# Substitutions in a minibinder against a UspA domain

Target, a UspA domain-containing protein from a Dehalococcoidia bacterium: MRIRGRVLEQDTTKTILLPICGTEVDESAFSVAAWLAKASKSSVRALHVIEVSRDKPLDADLGEEADVGEQILEKIENLAKAEKCPIQAGIIQARSAGHAIVQEAQIRNVQTIVLGTSKIKGTAGDYFGRTVSHILRNSDCDVIIWRGGTYGQVSTERVE

Starting minibinder, 93 residues: RPRPAGLAAPNPDGWRVARITPSPRRPGRYRIVFEPEPDSPYPRDEEYALRLQPEDLTPEVLARLRARAEANLRGDGPPFTAADVYRELRAAR

Modelled complex:
């Protein structure tokens, strides 16, 4: 604390980190994160990770990938506005999404990571992908896995 | 890759700001690249870059980020960590 009469303590508003991948589970994963944020008086940080191949510089412009990421995040930001859910969004470029997500959660002192994943028919020994497995193994904060089913999830089959 | 000799200690979180790169296609947009310190427990290939939005930056914030990053790479002044960058960006909002 360094300013009298103004609190600059580390953020008392809890943050829920929501990685967003541009898949069909993004919206239902956001719904889970938004519900948790409302219940715990938290905000959501939506994060899109662009994995950069090692044959390119890490800070390559990647303009087309960035445009897609911005569109993905804009959809989530619009949902958050409609639900009056406080949200911030960001894009990072990294060699590994799992490592980057764990690092972001640590640096930003995140309360909970909400991970959306699709229904997966198990393969021998690996029901979760490497990114999800890495986050589960290495995160210090709470992790919620939303494995999207078809019942309560927006899908192309749920035409009104 | 060795940290230049100087008075400043290595960054305690194991990360340093390597560079701040402008986007040629989007004026006012930048990427901040973080690299592991040479001694850090992180593999060198876990570098990452934060893409900054225009609302995160004023000319004053950008100038501070650049000046602190440059000083830290020369070994001048206090450490400039990834957490410090995020703190600067949060304060600007």
């Amino acid at each position: 604390m360094r300013i009298r009469g103004r609190v600059l303590e580390q953020d008392t508003t809890k943050t829920i980190l929501l990685p967003i991948c541009g898949t069909e589970v993004d919206e239902s994963a956001f719904s889970v994160a938004a519900w948790l944020a409302k219940a715990s008086k938290s905000s959501v940080r939506a994060l899109h990770v662009i994995e950069v191949s090692r044959d390119k510089p890490l800070d390559a412009d990647l303009g087309e990938e960035a445009d897609v990421g911005e569109q993905i995040l804009e959809k989530i930001e619009n949902l958050a506005k409609a639900e009056k859910c406080p949200i911030q969004a960001g894009i990072i470029q990294a060699r590994s999404a799992g490592h980057a997500i764990v690092q972001e959660a640590q640096i930003r002192n995140v309360q909970t990571i909400v991970l959306g994943t699709s229904k997966i028919k198990g393969t021998a020994g690996d029901y979760f992908g490497r990114t999800v497995s890495h986050i589960l193994r290495n995160s210090d904060c709470d992790v919620i896995i939303w494995r999207g089913g078809t019942y309560g999830q927006v899908s192309t089959e749920r035409v009104e | 890759r060795p940290r230049p000799a100087g008075l400043a200690a290595p960054n305690p979180d194991g990360w340093r700001v390597a560079r701040i790169t402008p986007s040629p296609r989007r004026p006012g947009r930048y990427r901040i690249v973080f690299e592991p310190e040479p001694d850090s427990p992180y593999p060198r290939d876990e570098e990452y870059a934060l893409r900054l939005q225009p609302e995160d930056l004023t000319p004053e914030v950008l100038a501070r980020l650049r000046a602190r990053a440059e000083a830290n790479l020369r070994g001048d002044g206090p450490p400039f960590t990834a957490a410090d960058v995020y703190r600067e960006l949060r304060a600007a909002r």

The binder's third strand pairs with a target strand through backbone hydrogen bonds to target I91 and Q93. Around this pairing, the target presents an acidic loop (D59, D61), an acidic helix (D67, E70) and a helix spanning H99 to R108. All structures and binding outcomes here are computed predictions, with no affinity measurements behind them.

Each step modifies the incumbent, the best design so far, and its substitutions are carried forward only where stated. Residues belong to the binder unless assigned to the target.

## The second helix and the loop before the third strand

Step 1 makes R90D in the second helix, where the arginine has no stable target contact. Predicted binding is greatly improved, and the variant becomes the incumbent. D90 forms a salt bridge with target R108, suggesting that the charge reversal turns an unhelpful neighbour into a complementary one.

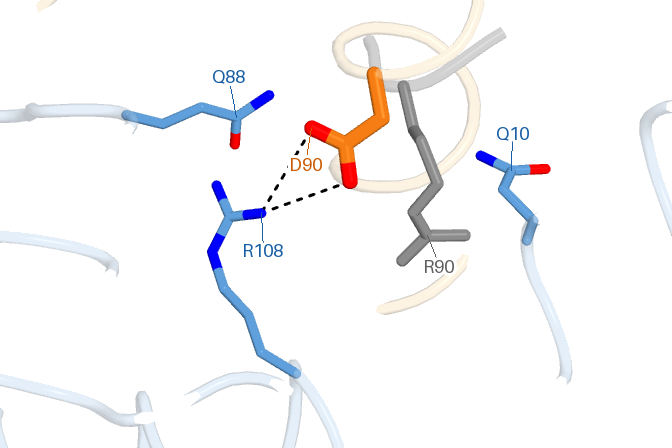
R90D beside target Q10, Q88 and R108, with the old side chain gray, the new one orange and target residues blue. Only one of the repeated predictions is pictured each time, with dashes for its possible hydrogen bonds; the text goes by what most predictions agree on, which may be fewer bonds.

Step 2, E46M, replaces a loop glutamate that rests against and hydrogen-bonds to target H99. Predicted affinity falls sharply. Methionine lies against target H99 and Q103, but the pose shifts, and nonpolar contact apparently cannot replace the polar interaction.

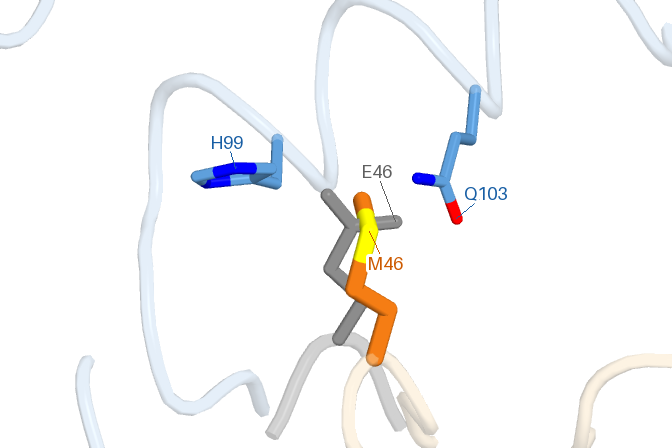
E46M with target H99 and Q103.

In step 3, E47A shortens a side chain that contacts target L58 and forms a salt bridge with target R95. Predicted binding is essentially unchanged. Alanine only grazes target L58 and A94, so the bridge seems to contribute little, as is common for exposed ion pairs.

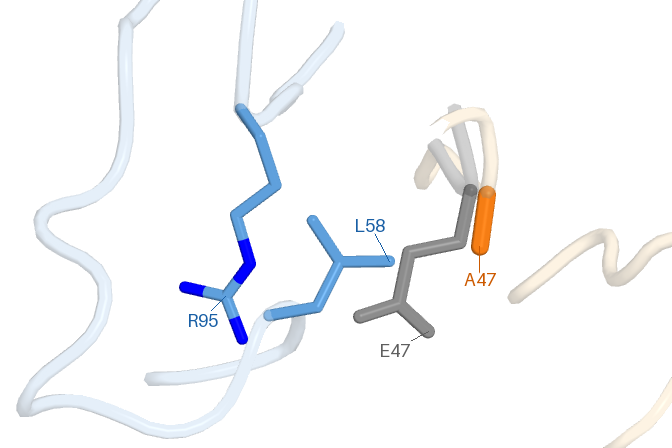
E47A with target L58 and R95.

## The strands and their flanking loops

Step 4 combines R31K, E47K and A91E. R31, on the second strand, lies along target residues 59–61, bonding to the backbone of target D59 and pairing with target D61. E47 meets target L58 and R95, while A91 has no lasting contact. The variant is predicted to bind far worse. The pose moves, both lysines merely brush the target, and E91 finds no partner. Loss of the R31 network and repulsion between K47 and target R95 are plausible causes that cannot be separated here.

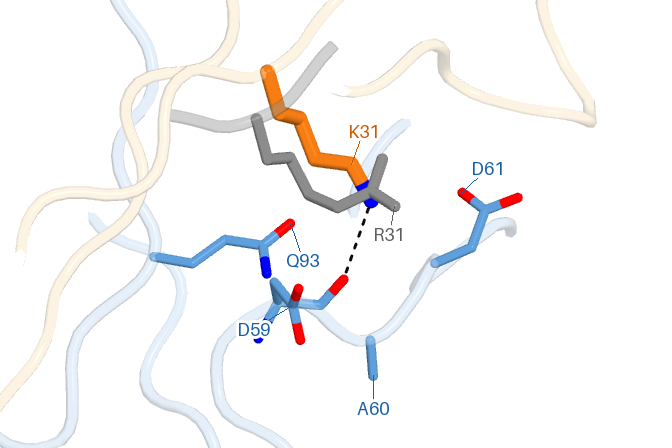
R31K with target D59, A60, D61 and Q93.

Step 5 introduces Q53R at a loop position that hydrogen-bonds to target E70. Predicted affinity stays about level. Arginine bridges to target E70 and E77, touches target L73 and bonds to the backbone of target A89. However, E55 now approaches target E77, and their like charges may offset these gains.

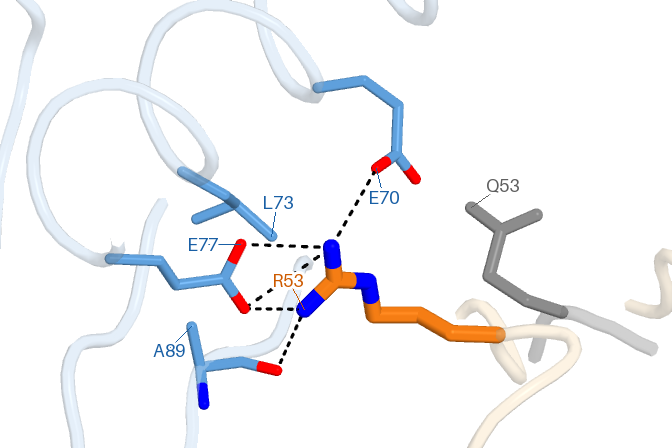
Q53R with target E70, L73, E77 and A89.

Step 6 makes R26S, Y48W and A49F. R26 pairs with target D67, Y48 lies against target A94, Q103 and I107, and A49 touches target L58 while pairing backbones with target Q93. Predicted binding is greatly reduced, and no reliable bound arrangement emerges. The larger rings may crowd the paired strands, although removing the R26 charge could also matter.

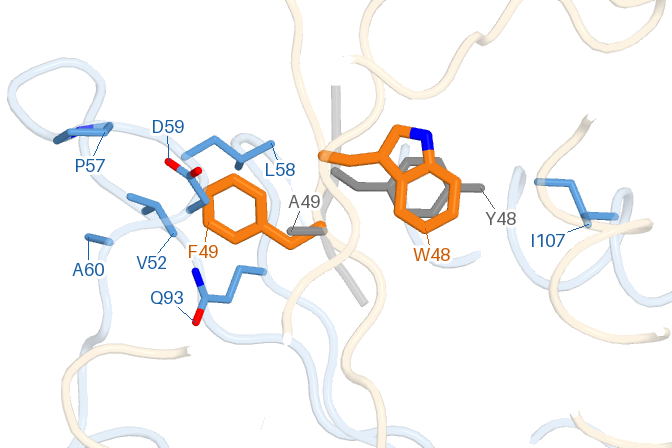
Y48W and A49F overlaid on the earlier pose, near target L58, D59, Q93 and I107.

Step 7 joins R19N, D45S and R51Y. R19 and D45 form salt bridges with target D59 and R54, respectively. R51, on the third strand, contacts target A66, I91 and Q93, and hydrogen-bonds to target Q93 and the backbones of target D61 and I91. The set is predicted to diminish binding. N19 disengages and S45 makes only glancing contact, while Y51 keeps the packing and strand pairing but not the other bonds. Lost polar interactions probably account for the decline.

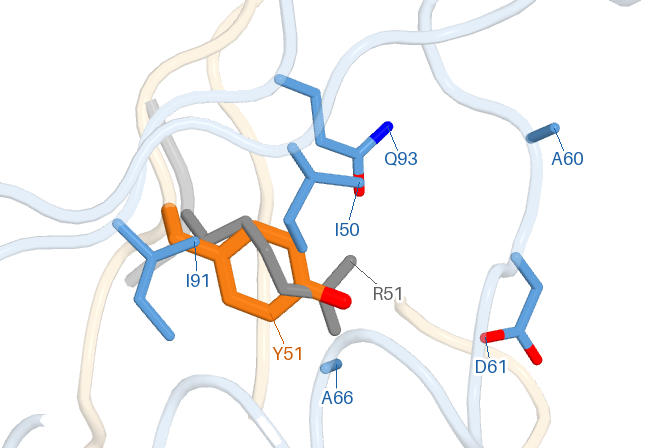
R51Y with target D61, A66, I91 and Q93.

Step 8, R31H, changes only the arginine lying along target D59, A60 and D61. Predicted affinity falls. Histidine touches target D59 and hydrogen-bonds to target Q93, but lacks the backbone bond and salt bridge to the loop. A shorter, mostly neutral side chain seems poorly suited to this acidic surface.

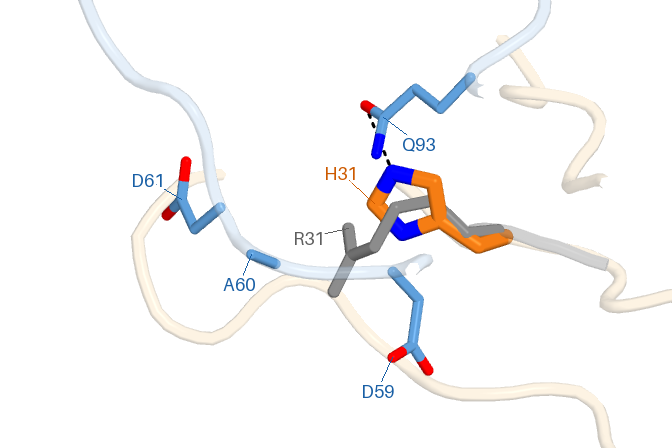
R31H with target D59, A60, D61 and Q93.

In step 9, R51M replaces the side chain that bonds to target Q93 and the backbone of target D61. The variant is predicted to bind worse. Methionine preserves the strand pairing and contact with target A66, I91 and Q93, which points to arginine's charged, hydrogen-bonding tip as the missing feature.

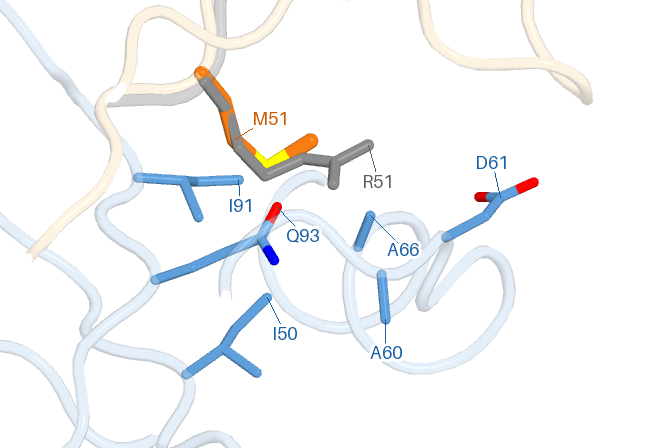
R51M with target D61, A66, I91 and Q93.

## The paired strand and the face along target H99 to R108

Step 10 combines D45L, E46D and Y86F. D45 pairs with target R54, and E46 bonds to target H99. Y86, on the second helix, hydrogen-bonds to target E104 and also rests against target I107 and R108. Predicted affinity drops steeply, leaving no dependable model of the complex. Each substitution removes or shortens a polar side chain's reach to the target, so any could contribute.

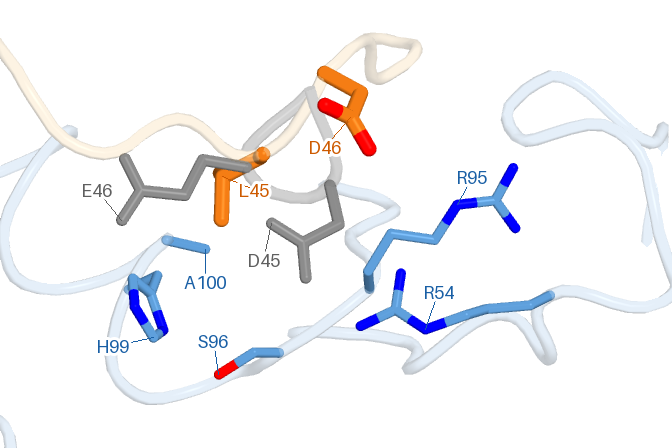
E46D and D45L overlaid on the earlier pose, near target R54, R95 and H99.

Step 11 makes R51A, A82L and Y86D. R51 links the target's strand and acidic loop, A82 touches target I107, and Y86 covers target E104, I107 and R108. Predicted binding is much reduced, and the binder cannot be placed with confidence. Possible causes include the lost R51 contacts, crowding by leucine and a new negative charge beside target E104.

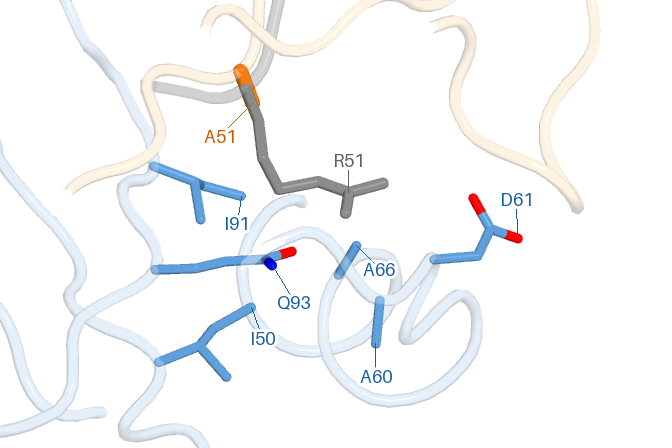
R51A overlaid on the earlier pose, near target D61, A66, I91 and Q93.

Step 12 applies R51Y alone, again replacing the arginine that spans target D61, A66, I91 and Q93. The variant is predicted to bind far worse. Tyrosine retains the packing, strand pairing and a bond to target Q93, but misses the backbone of target D61. S23 and R31 also lose their polar links to that residue, suggesting a loosened hold on the loop. The contacts do not explain why the penalty exceeds that of step 7.

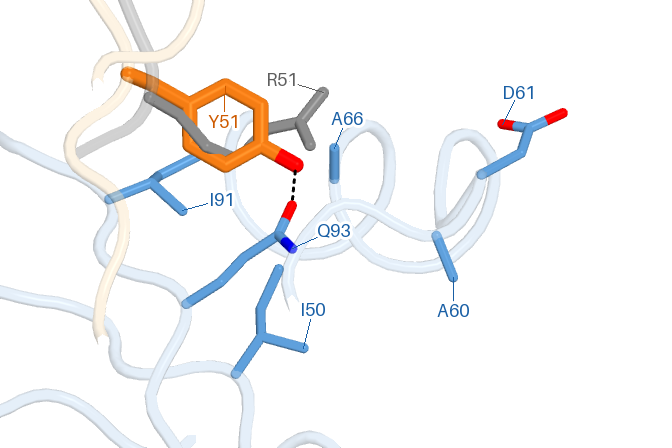
R51Y with target A60, D61, A66, I91 and Q93.

Step 13, Y48F, removes the hydroxyl from the ring facing target A94, Q103 and I107. This substitution is predicted to boost binding and joins R90D in the incumbent. Phenylalanine settles against target I92, A94 and I107, a nonpolar patch that probably favors a ring with no hydroxyl to accommodate.

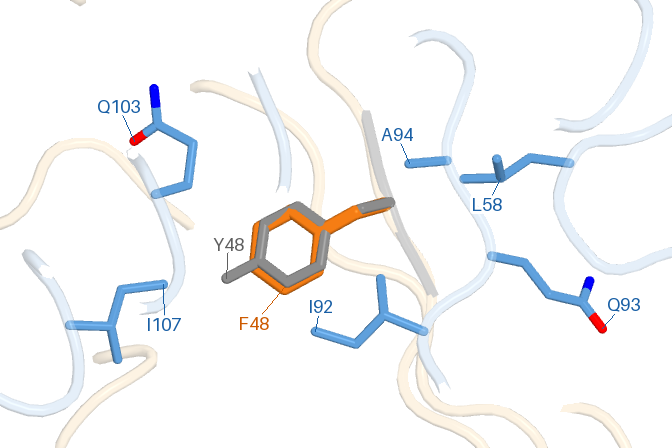
Y48F with target I92, A94, Q103 and I107.

Step 14 repeats E46M in the new incumbent, where E46 still bonds to target H99. Predicted binding is reduced. Methionine touches the histidine without a hydrogen bond, supporting the inference from step 2 that this position benefits from a polar, acidic group.

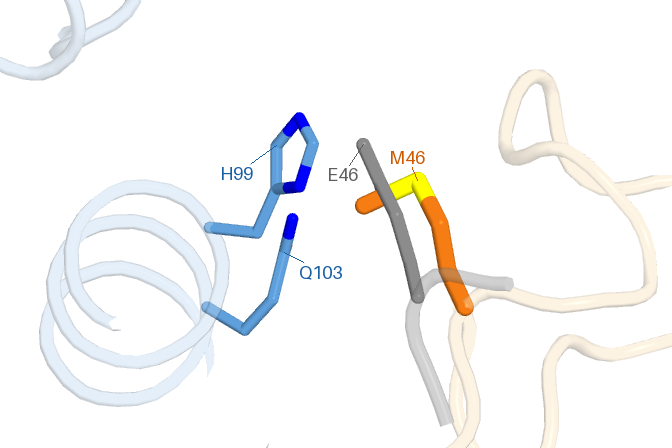
E46M beside target H99 and Q103.

Step 15 brings together R19Y, R31K and E46R. R19 pairs with target D59, R31 engages target D59, A60 and D61, and E46 bonds to target H99. Predicted affinity falls markedly, and no trustworthy pose is found. Weaker links to the acidic loop may combine with an unfavorable positive charge at position 46, but neither effect is isolated.

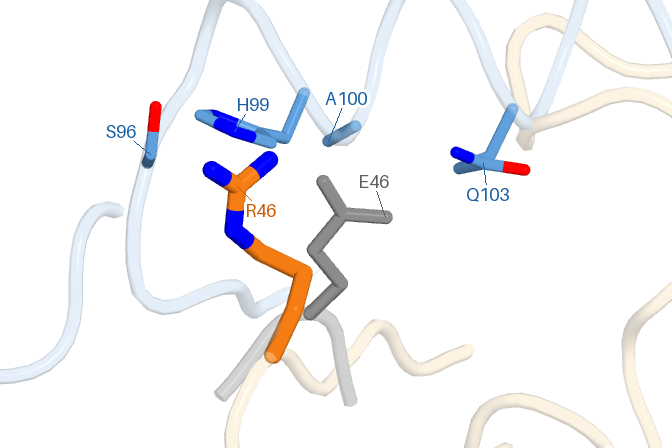
E46R overlaid on the earlier pose, near target S96, H99, A100 and Q103.

## Loops at the rim of the interface

Step 16, Y42V, replaces a loop tyrosine that leans on target Q103. Predicted binding is about the same. Valine makes no persistent target contact, so the ring appears dispensable.

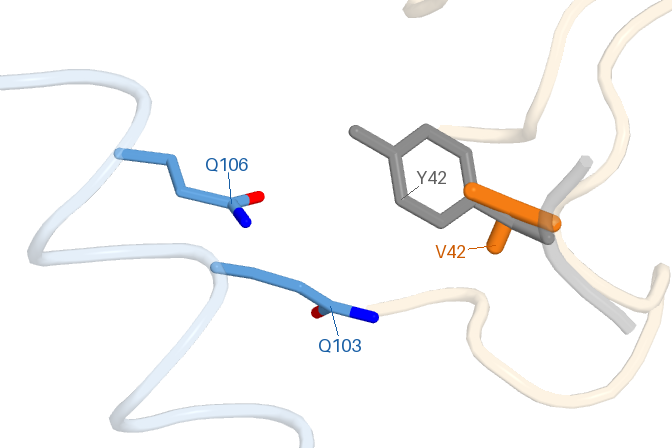
Y42V with target Q103 and Q106.

Step 17 combines R26K, Y42V and Q53R, at positions that contact target D67, Q103 and E70, respectively. Predicted affinity rises, and all three enter the incumbent. K26 keeps the salt bridge, V42 stays clear of the target, and R53 lies along target E70 and L73 while pairing with target E77. R25 also gains a bridge to target D67. Fuller engagement of the acidic helix may explain the gain, but no single substitution can be credited: Y42V and Q53R are each neutral in earlier steps, and R26K is untested alone.

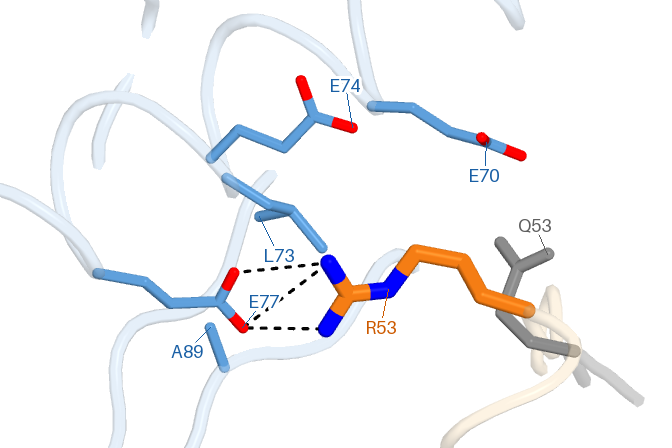
Q53R with target E70, L73, E74, E77 and A89.

Step 18 makes P41D at a loop position without sustained target contact. Predicted binding is effectively unchanged, and the incumbent stands. Aspartate likewise finds no partner, probably because it lies too far from the target.

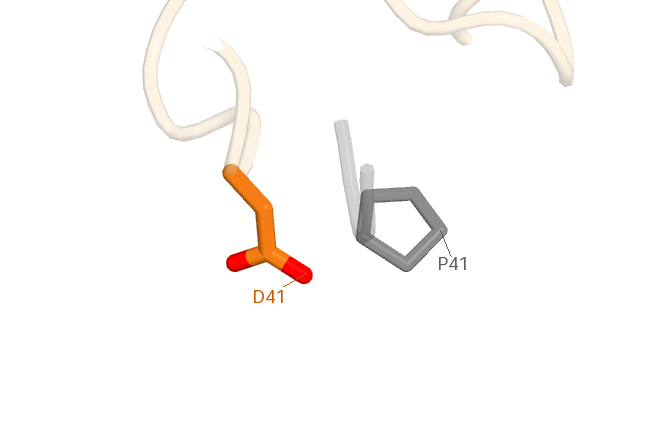
P41D, with the old binder overlaid on the new pose and no target residue near enough to draw.

## The interface as a whole

The best design is that of step 17, carrying R26K, Y42V, Y48F, Q53R and R90D. It is predicted to bind far better than the starting design, and its interface is modelled with confidence.

Final sequence: RPRPAGLAAPNPDGWRVARITPSPRKPGRYRIVFEPEPDSPVPRDEEFALRLRPEDLTPEVLARLRARAEANLRGDGPPFTAADVYRELDAAR

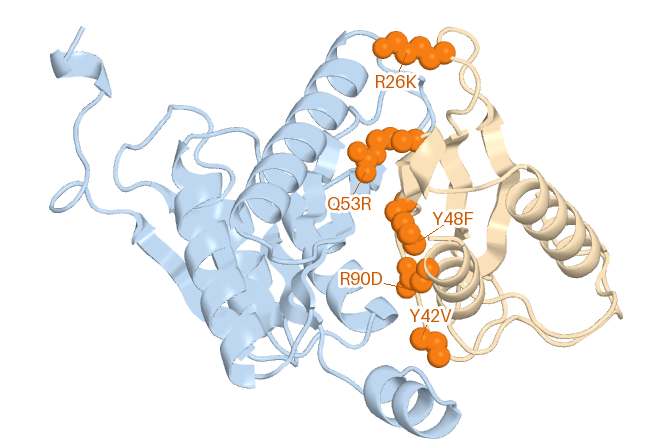
The final complex, with the target pale blue, the binder pale orange and side chains that differ from the start as orange spheres.

The predictions favor a binder that pairs residues 49 and 51 with the target strand and holds the acidic loop through arginines at 31 and 51. They favor phenylalanine at 48 against target I92 and I107, aspartate at 90 opposite target R108, and glutamate at 46, which meets target H99 in earlier models and target R54 in the final one. Basic residues at 26 and 53 suit the acidic helix, though their benefit appears only in a combined change. Y86 is reasonable to keep for its bond to target E104, but its contribution is never isolated.

Positions 41, 42 and 47 tolerate aspartate, valine and alanine, respectively. The clearest changes to avoid are methionine at 46, histidine at 31, and methionine or tyrosine at 51, all of which keep some contact while giving up polar bonds. Evidence against lysine at 31 and larger residues at 48 and 49 comes only from combinations and is less certain.